The target is the ChrB N-terminal domain-containing protein from Gammaproteobacteria.

Target sequence: MKLWLALVIGLPTANATARMRAWRTLKASGAAVLRDGVYLLPHSQDCLETFQAVEHDILAINGTAYLLPVHDPDGERFAPLFDRREDYMQLHEDIERCLSQLTSQTAQASIKHARKLRKAMTSLNKIDFFPGEVRSQVSAKLSELEQSCASVMTH

Starting minibinder sequence: MTQDEFQRLFERADGDPQQQIELAKEFLRDFKARLAAGEDDFAERAEDAEPIAFLMELVEEMARESPELREGYRELLAIAAQ

Modelled complex:
């Protein structure tokens, strides 16, 4: 039976800066939003540490926070919330577009764009808790783009 | 303005909620201008849309607690509706 982590929070309105920081941390963690104030992550050490840090920050500004281990009641409800296939497909389309526009005349702009795509891939990989074949396919395509950018620069 | 630049400026404006709302309006205007012009790719547009939804909720709550912020919130709503 797979365990999950739920973070149930109530933020005070008095500290917008702390609220923005907590939101940025939760967004970067890849947490699913079950509803307002209820966030979900897989039960891993990294996810636990992330939720503990958010819990600590919220409690420090007199908010409320509960970090709860939970089970998926049907065994199939939570994992689909972390499906990144569509995100990888969009990234793949962007990589193909960059490849199609790469010439000696566009090299500088395309190389800059390829660096943004690598950063996006790295960020997406960090929140892809259940990786599949699409991740490998997109990773290979991004490497192809990077090799093509390097070849254009040497010629 | 990038999301990272916005985040840094927003945090630097801590203790100045009027300035924080002005920054939110600027970020939303910039996002809508880029969207209308079609200048960014899909990944860049999607990355910026999530903070806007959060900002709308945050500013709403700020204005609920502080009546002097309600005009700024109304202005943010007007930009969003354009």
């Amino acid at each position: 039976m797979k365990l999950w982590l739920a973070l149930v929070i109530g933020l005070p309105t008095a500290n917008a800066t702390a609220r923005m920081r907590a939101w940025r941390t939760l967004k970067a963690s890849g947490a699913a939003v079950l509803r307002d104030g209820v966030y979900l992550l897989p039960h891993s050490q990294d996810c636990l540490e992330t939720f503990q840090a958010v819990e600590h920050d919220i409690l420090a500004i007199n908010g409320t926070a509960y970090l709860l281990p939970v089970h998926d009641p049907d065994g199939e409800r939570f994992a689909p919330l972390f499906d990144r296939r569509e995100d990888y497909m969009q990234l793949h389309e962007d990589i193909e577009r960059c490849l199609s526009q790469l010439t000696s005349q566009t090299a500088q702009a395309s190389i800059k764009h390829a660096r943004k795509l690598r950063k996006a891939m790295t960020s997406l990989n960090k929140i892809d808790f259940f990786p599949g074949e699409v991740r490998s396919q997109v990773s290979a395509k991004l490497s192809e783009l990077e090799q093509s950018c390097a070849s254009v620069m040497t010629h | 303005m990038t999301q990272d630049e916005f985040q840094r400026l927003f945090e630097r404006a801590d203790g100045d909620p009027q300035q924080q709302i002005e920054l939110a309006k600027e970020f939303l205007r910039d996002f809508k201008a880029r969207l209308a012009a079609g200048e960014d790719d899909f990944a860049e547009r999607a990355e910026d849309a999530e903070p806007i939804a959060f900002l709308m909720e945050l500013v709403e709550e700020m204005a609920r607690e502080s009546p002097e912020l309600r005009e700024g919130y109304r202005e943010l709503l007007a930009i969003a509706a354009q």

All structures and binding changes described here are computed rather than measured, and reflect how each variant's predicted interface is rated.

## Candidate 1: position 41

With binder aspartate 41 mutated to phenylalanine, predicted affinity is lower than that of the starting design. Asp41 lies in a loop, where it rests against target His113 and hydrogen bonds to it. A phenyl ring cannot form that bond, which may explain the loss, although the variant's placement is too uncertain to tell. The starting design is retained.

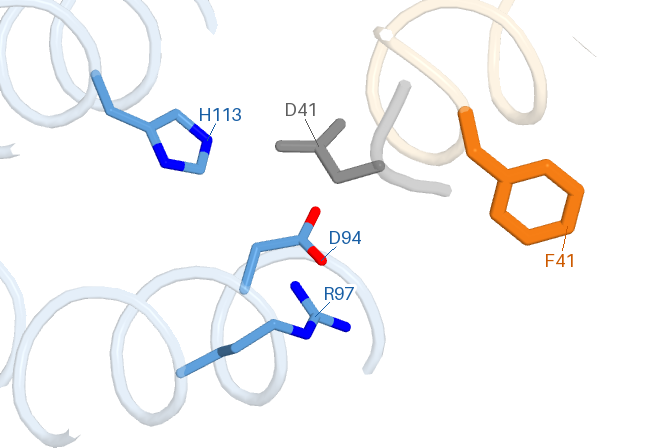
Aspartate 41 (gray) to phenylalanine (orange), with the variant overlaid on the earlier pose beside target Asp94, Arg97 and His113 (blue). Only one of the repeated predictions is pictured each time, with dashes for its possible hydrogen bonds; the text follows the consensus of the predictions, so the two can differ.

## Candidate 2: position 6

Against the target, the phenylalanine 6 to valine form is predicted to perform worse than the starting design. Phe6, in the binder's first helix, only grazes target Met20, yet the variant has no reliably modelled binding mode. The ring may also support the binder's own fold, a role that the smaller, β-branched valine would fill poorly.

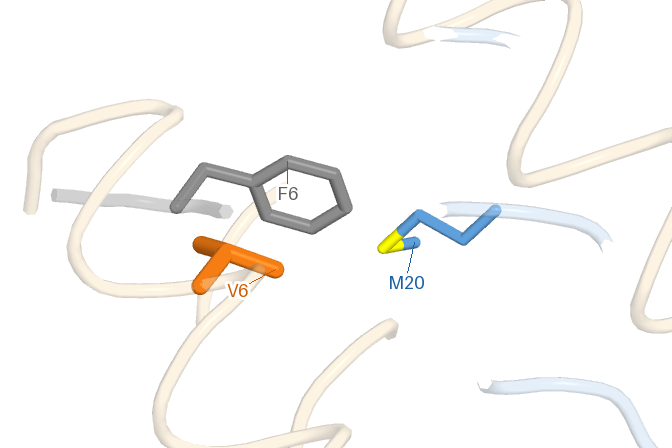
Phenylalanine 6 to valine, shown with target Met20.

## Candidate 3: position 42

The binder with phenylalanine 42 changed to proline is expected to bind more avidly than the starting design. At the beginning of helix 3, Phe42 lies against target Gln90, whereas Pro42 just brushes target Arg97. Farther along, binder Glu65 gains a hydrogen bond to target Thr13. Proline often suits the first turn of a helix, so the benefit may come from backbone shape. This becomes the best design so far.

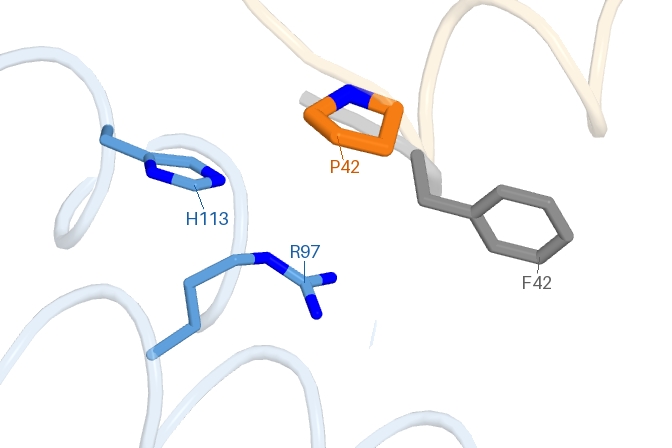
Phenylalanine 42 to proline, with the old binder overlaid on the new pose beside target Arg97 and His113.

## Candidate 4: positions 3 and 7

Here glutamine 3 to asparagine and glutamine 7 to tryptophan are examined together. Predicted binding is greatly diminished. Both helix 1 residues meet target Arg24 beforehand, Gln3 through a backbone hydrogen bond and Gln7 through packing, but the variant cannot be placed with confidence. Tryptophan may crowd the arginine, or asparagine may weaken the helix. Their effects cannot be separated, and neither is kept.

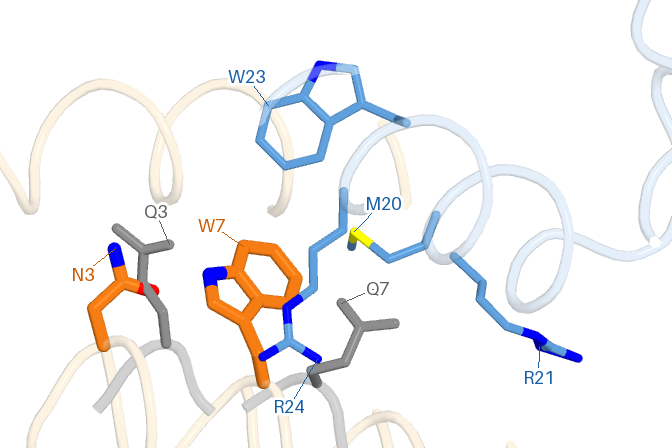
Glutamine 3 to asparagine and glutamine 7 to tryptophan, with target Met20, Arg21, Trp23 and Arg24.

## Candidate 5: position 65

The glutamate 65 to histidine variant's computed affinity is lower than that of the best design so far. Glu65, in helix 3, hydrogen bonds to Thr13 in a target loop, while the histidine's contacts remain uncertain. A flexible carboxylate probably reaches the threonine more readily than an imidazole ring does.

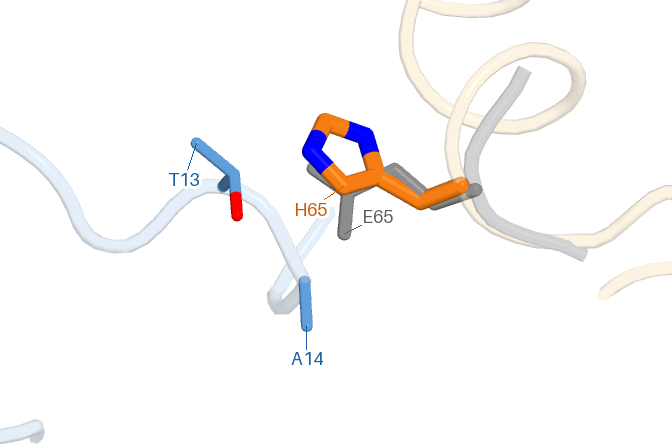
Glutamate 65 to histidine, next to target Thr13 and Ala14.

## Candidate 6: positions 55 and 62

The form combining leucine 55 to serine with methionine 62 to serine performs far worse in prediction than the best design so far. On helix 3, Leu55 lightly contacts target Met20 and Met62 covers target Ala16. No dependable complex emerges with the serines. Small polar side chains would be poor partners for this nonpolar surface, though either mutation could account for most of the loss.

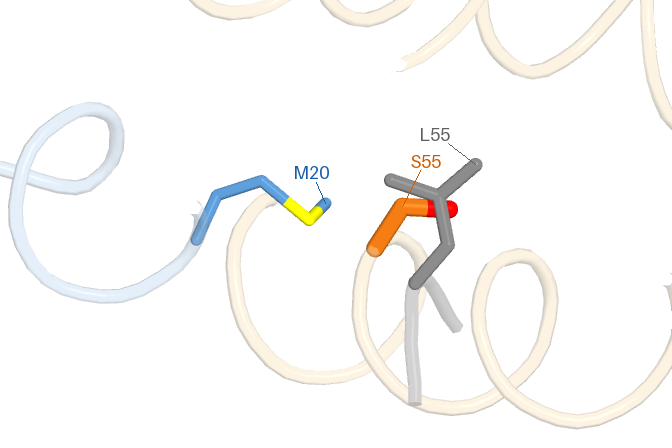
Leucine 55 to serine, shown with target Met20.

## Candidate 7: position 6

With phenylalanine 6 mutated to threonine, the binder is expected to bind much less avidly than the best design so far. In that design Phe6 sits against target Met20, but the variant's position is unresolved. Like valine, threonine is small and β-branched, and its hydroxyl may make it an especially poor substitute for a hydrophobic ring.

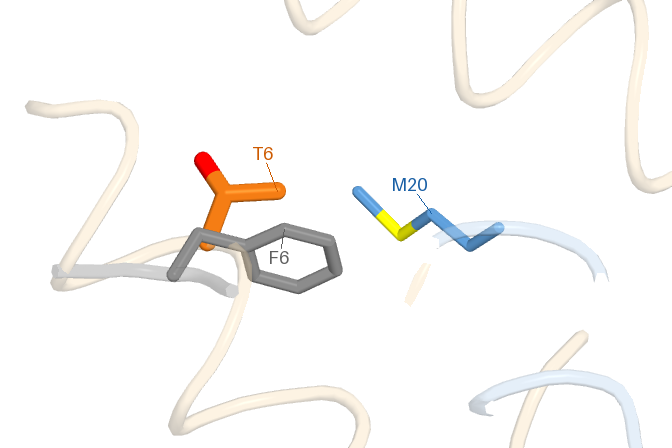
Phenylalanine 6 to threonine, beside target Met20.

## Candidate 8: positions 11 and 50

This candidate pairs glutamate 11 to glutamine with glutamate 50 to aspartate. Modelled binding is sharply reduced. Glu11 in helix 1 contacts target Thr17 and forms a salt bridge with target Arg21. Glu50 in helix 3 lies along target Trp23 and Lys27, pairing with the lysine's charge. One mutation removes a charge and the other shortens a side chain, so either bridge could suffer, but there is no trustworthy structure to show which.

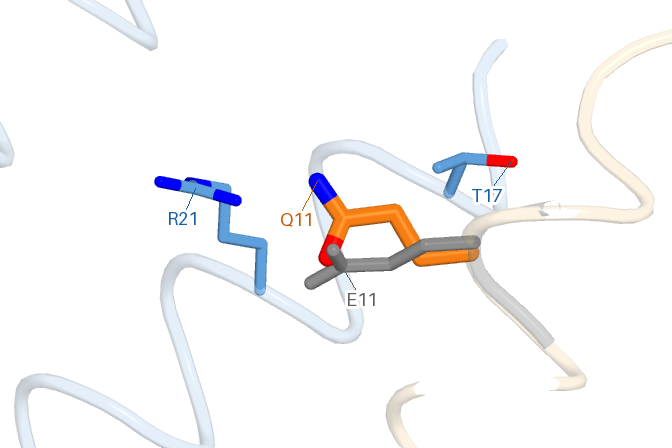
Glutamate 11 to glutamine, with the variant superposed on the earlier pose near target Thr17 and Arg21.

## Candidate 9: position 4

For the aspartate 4 to glutamate variant, predicted affinity falls below that of the best design so far. Asp4 in helix 1 makes a salt bridge with target Arg24, whereas Glu4 makes only glancing contact with it. Binder Glu50 also loses its packing against target Trp23. Since the charge is unchanged, the extra methylene seems to put the carboxylate out of position.

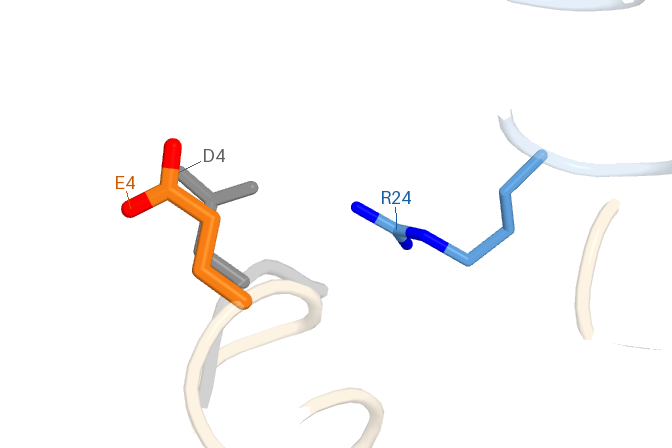
Aspartate 4 to glutamate, shown with target Arg24.

## Candidate 10: position 61

Against the target, the glutamate 61 to tyrosine form is predicted to fare much worse than the best design so far. Glu61 in helix 3 only skims target Thr13 and Arg19, and the variant has no well-defined binding mode. Such light contacts do not explain so large a loss, though removing a negative charge near the arginine or adding a bulky ring might contribute.

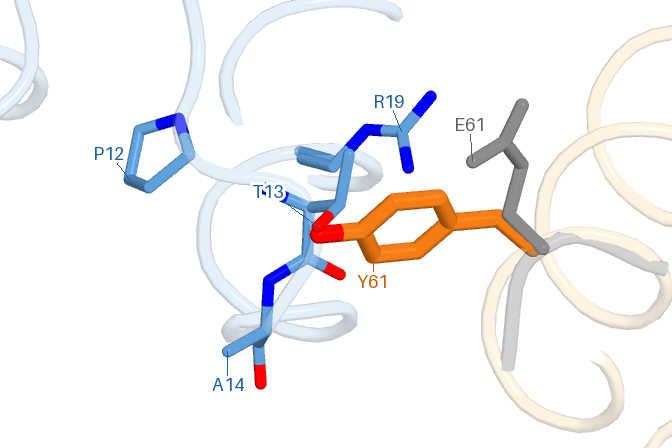
Glutamate 61 to tyrosine, with the variant overlaid on the earlier pose near target Pro12, Thr13, Ala14 and Arg19.

## Candidate 11: position 41

The binder with aspartate 41 changed to phenylalanine, now alongside Pro42, is expected to bind more avidly than the best design so far. In this background Asp41 scarcely reaches target His113 and Lys116, while Phe41 settles among target Asp94, Arg97, Cys98, His113 and Leu117. Binder Ala43 gains a backbone hydrogen bond to target Asp94, and binder Glu44 trades its salt bridge with target Lys116 for packing.

The same mutation is unfavorable in candidate 1, where only position 42 differs. Proline may orient the loop so that the ring can bury itself between the target's helices, and the aspartate no longer has a hydrogen bond to lose. Phe41 is carried forward.

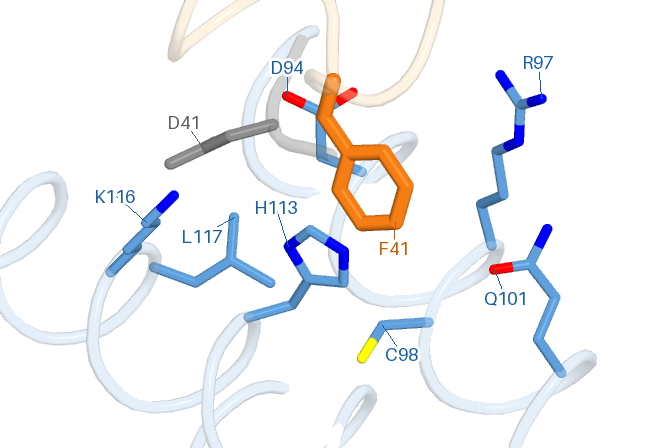
Aspartate 41 to phenylalanine, with target Asp94, Arg97, Cys98, Gln101, His113, Lys116 and Leu117.

## Candidate 12: position 6

Here phenylalanine 6 to leucine is examined. Computed binding drops steeply relative to the best design so far. Phe6 packs against target Met20, and the leucine's contacts cannot be assigned. Leucine is hydrophobic and favors helices, so polarity and β-branching cannot explain all three losses at this position. The ring's size and flat shape are the likelier requirement.

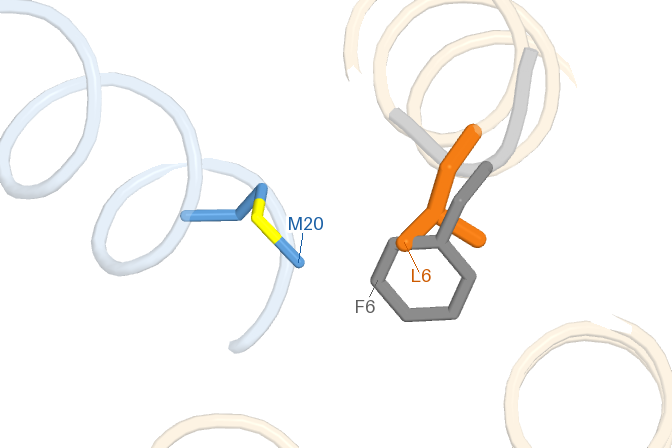
Phenylalanine 6 to leucine, next to target Met20.

## Candidate 13: position 53

The alanine 53 to glutamate variant has a far lower predicted affinity than the best design so far. Ala53 in helix 3 makes no consistent contact with the target, and the variant's placement is unreliable, so contacts offer no explanation. A larger, charged side chain may disturb the binder's own packing.

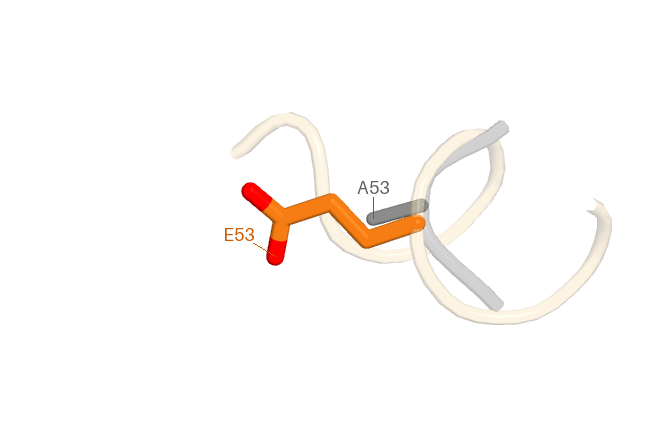
Alanine 53 to glutamate, with the variant superposed on the earlier pose and no target residue near enough to draw.

## Candidate 14: position 43

The alanine 43 to threonine form is modelled as performing far worse than the best design so far. Ala43, early in helix 3, has a backbone hydrogen bond to target Asp94, and no convincing complex is obtained with threonine. A β-branched side chain directly after Pro42 could distort the turn that presents Phe41 to the target.

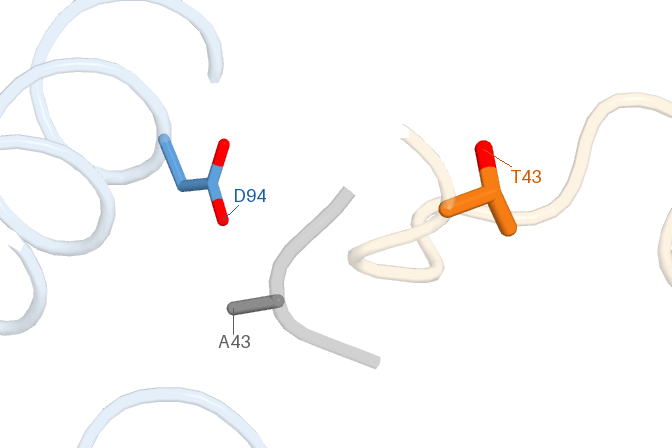
Alanine 43 to threonine, with the variant overlaid on the earlier pose beside target Asp94.

## Candidate 15: position 65

With glutamate 65 mutated to valine, the binder is expected to bind far less avidly than the best design so far. Glu65 hydrogen bonds to target Thr13, which valine's side chain cannot do. Although the variant's geometry is uncertain, this result and the histidine one both suggest a need for glutamate's reach and carboxylate.

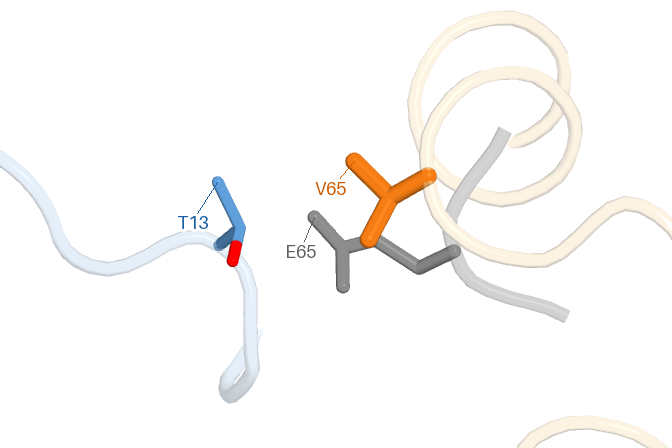
Glutamate 65 to valine, shown with target Thr13.

## Candidate 16: position 51

This candidate introduces proline 51 to lysine. Predicted binding is enhanced over the best design so far. Both residues lie against target Trp23. Elsewhere, binder Phe41 loses contact with target Cys98, Ala43 its hydrogen bond to target Asp94, and Glu50 its packing against target Trp23. The contacts thus do not explain the gain, but removing a proline from within helix 3 plausibly restores regular backbone hydrogen bonding. The mutation is carried forward.

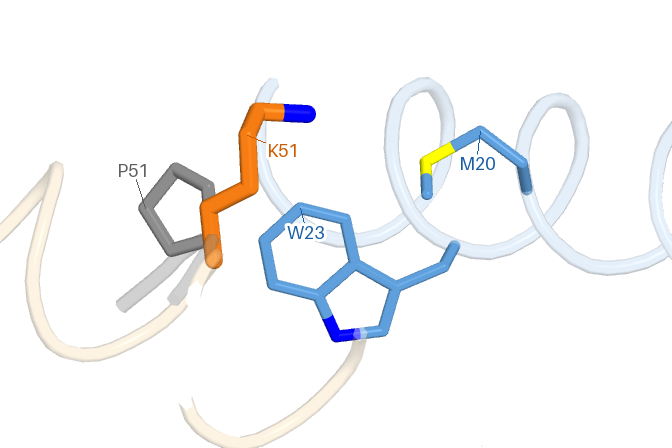
Proline 51 to lysine, beside target Met20 and Trp23.

## Candidate 17: positions 51 and 54

With lysine 51 to phenylalanine and phenylalanine 54 to methionine, computed affinity is higher than that of the best design so far. Where Lys51 meets only target Trp23, Phe51 spans target Met20, Trp23 and Arg24. Met54 keeps the old ring's contacts with target Met20 and Trp23 but gives up Arg19.

Binder Gln3 and Gln7 gain hydrogen bonds to target Arg24, the latter in place of packing, and binder Glu50 returns to target Trp23. Packing is lost between binder Asp14 and target Thr17, and between binder Leu55 and target Met20. Moving the ring by one helical turn may cover the hydrophobic patch better, but neither mutation can be credited alone. Both are kept.

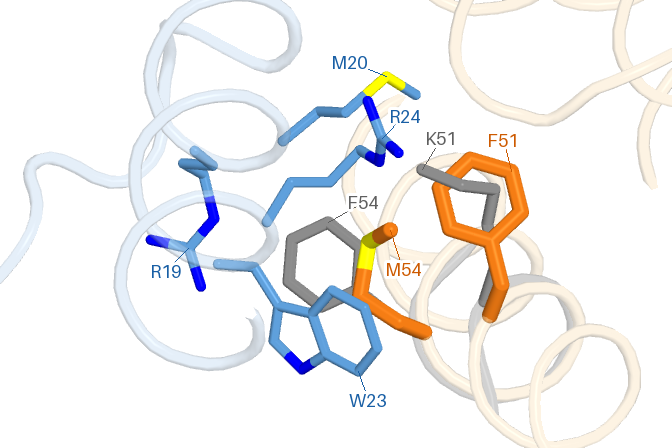
Lysine 51 to phenylalanine and phenylalanine 54 to methionine, with target Arg19, Met20, Trp23 and Arg24.

## What the predictions favor

Candidate 17 is the best design overall, with much stronger predicted binding than the starting design. Its net mutations are aspartate 41 to phenylalanine, phenylalanine 42 to proline, proline 51 to phenylalanine and phenylalanine 54 to methionine.

Final sequence: MTQDEFQRLFERADGDPQQQIELAKEFLRDFKARLAAGEDFPAERAEDAEFIAMLMELVEEMARESPELREGYRELLAIAAQ

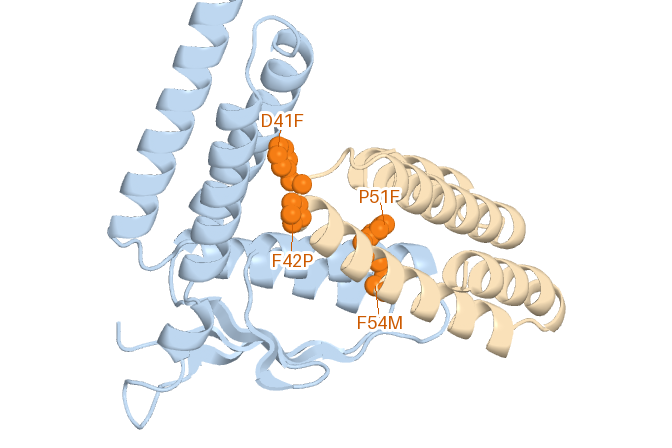
The final complex, with the target in pale blue, the binder in pale orange and side chains that differ from the start as orange spheres.

The predictions favor a hydrophobic center over target Ala16, Met20 and Trp23, supplied by binder Phe6, Phe10, Phe51, Met54, Leu58 and Met62. At a second patch, formed by target Asp94, His113 and Leu117, they favor phenylalanine at binder position 41 when proline follows it.

Around these patches, acidic binder residues meet the target's basic ones: Asp4 pairs with Arg24, Glu11 with Arg21, Glu50 with Lys27, Glu61 with Arg19, and Asp40 and Glu44 with Lys116. Hydrogen bonds complete the rim, from binder Gln3 and Gln7 to target Arg24, binder Asp14 and Gln20 to target Thr17, and binder Glu65 to target Thr13.

In the binder, the predictions disfavor shrinking Phe6, lengthening Asp4, replacing Glu61 or Glu65 with the uncharged residues tried, and putting threonine at 43 or glutamate at 53. Proline appears useful at the start of helix 3 but is better avoided at 51. The mutations at 3 and 7, 11 and 50, and 55 and 62 are disfavored as pairs, with their individual costs unknown. Overall, the favored binder covers both patches with large nonpolar side chains and surrounds them with acidic ones whose length matches the distance to their partners.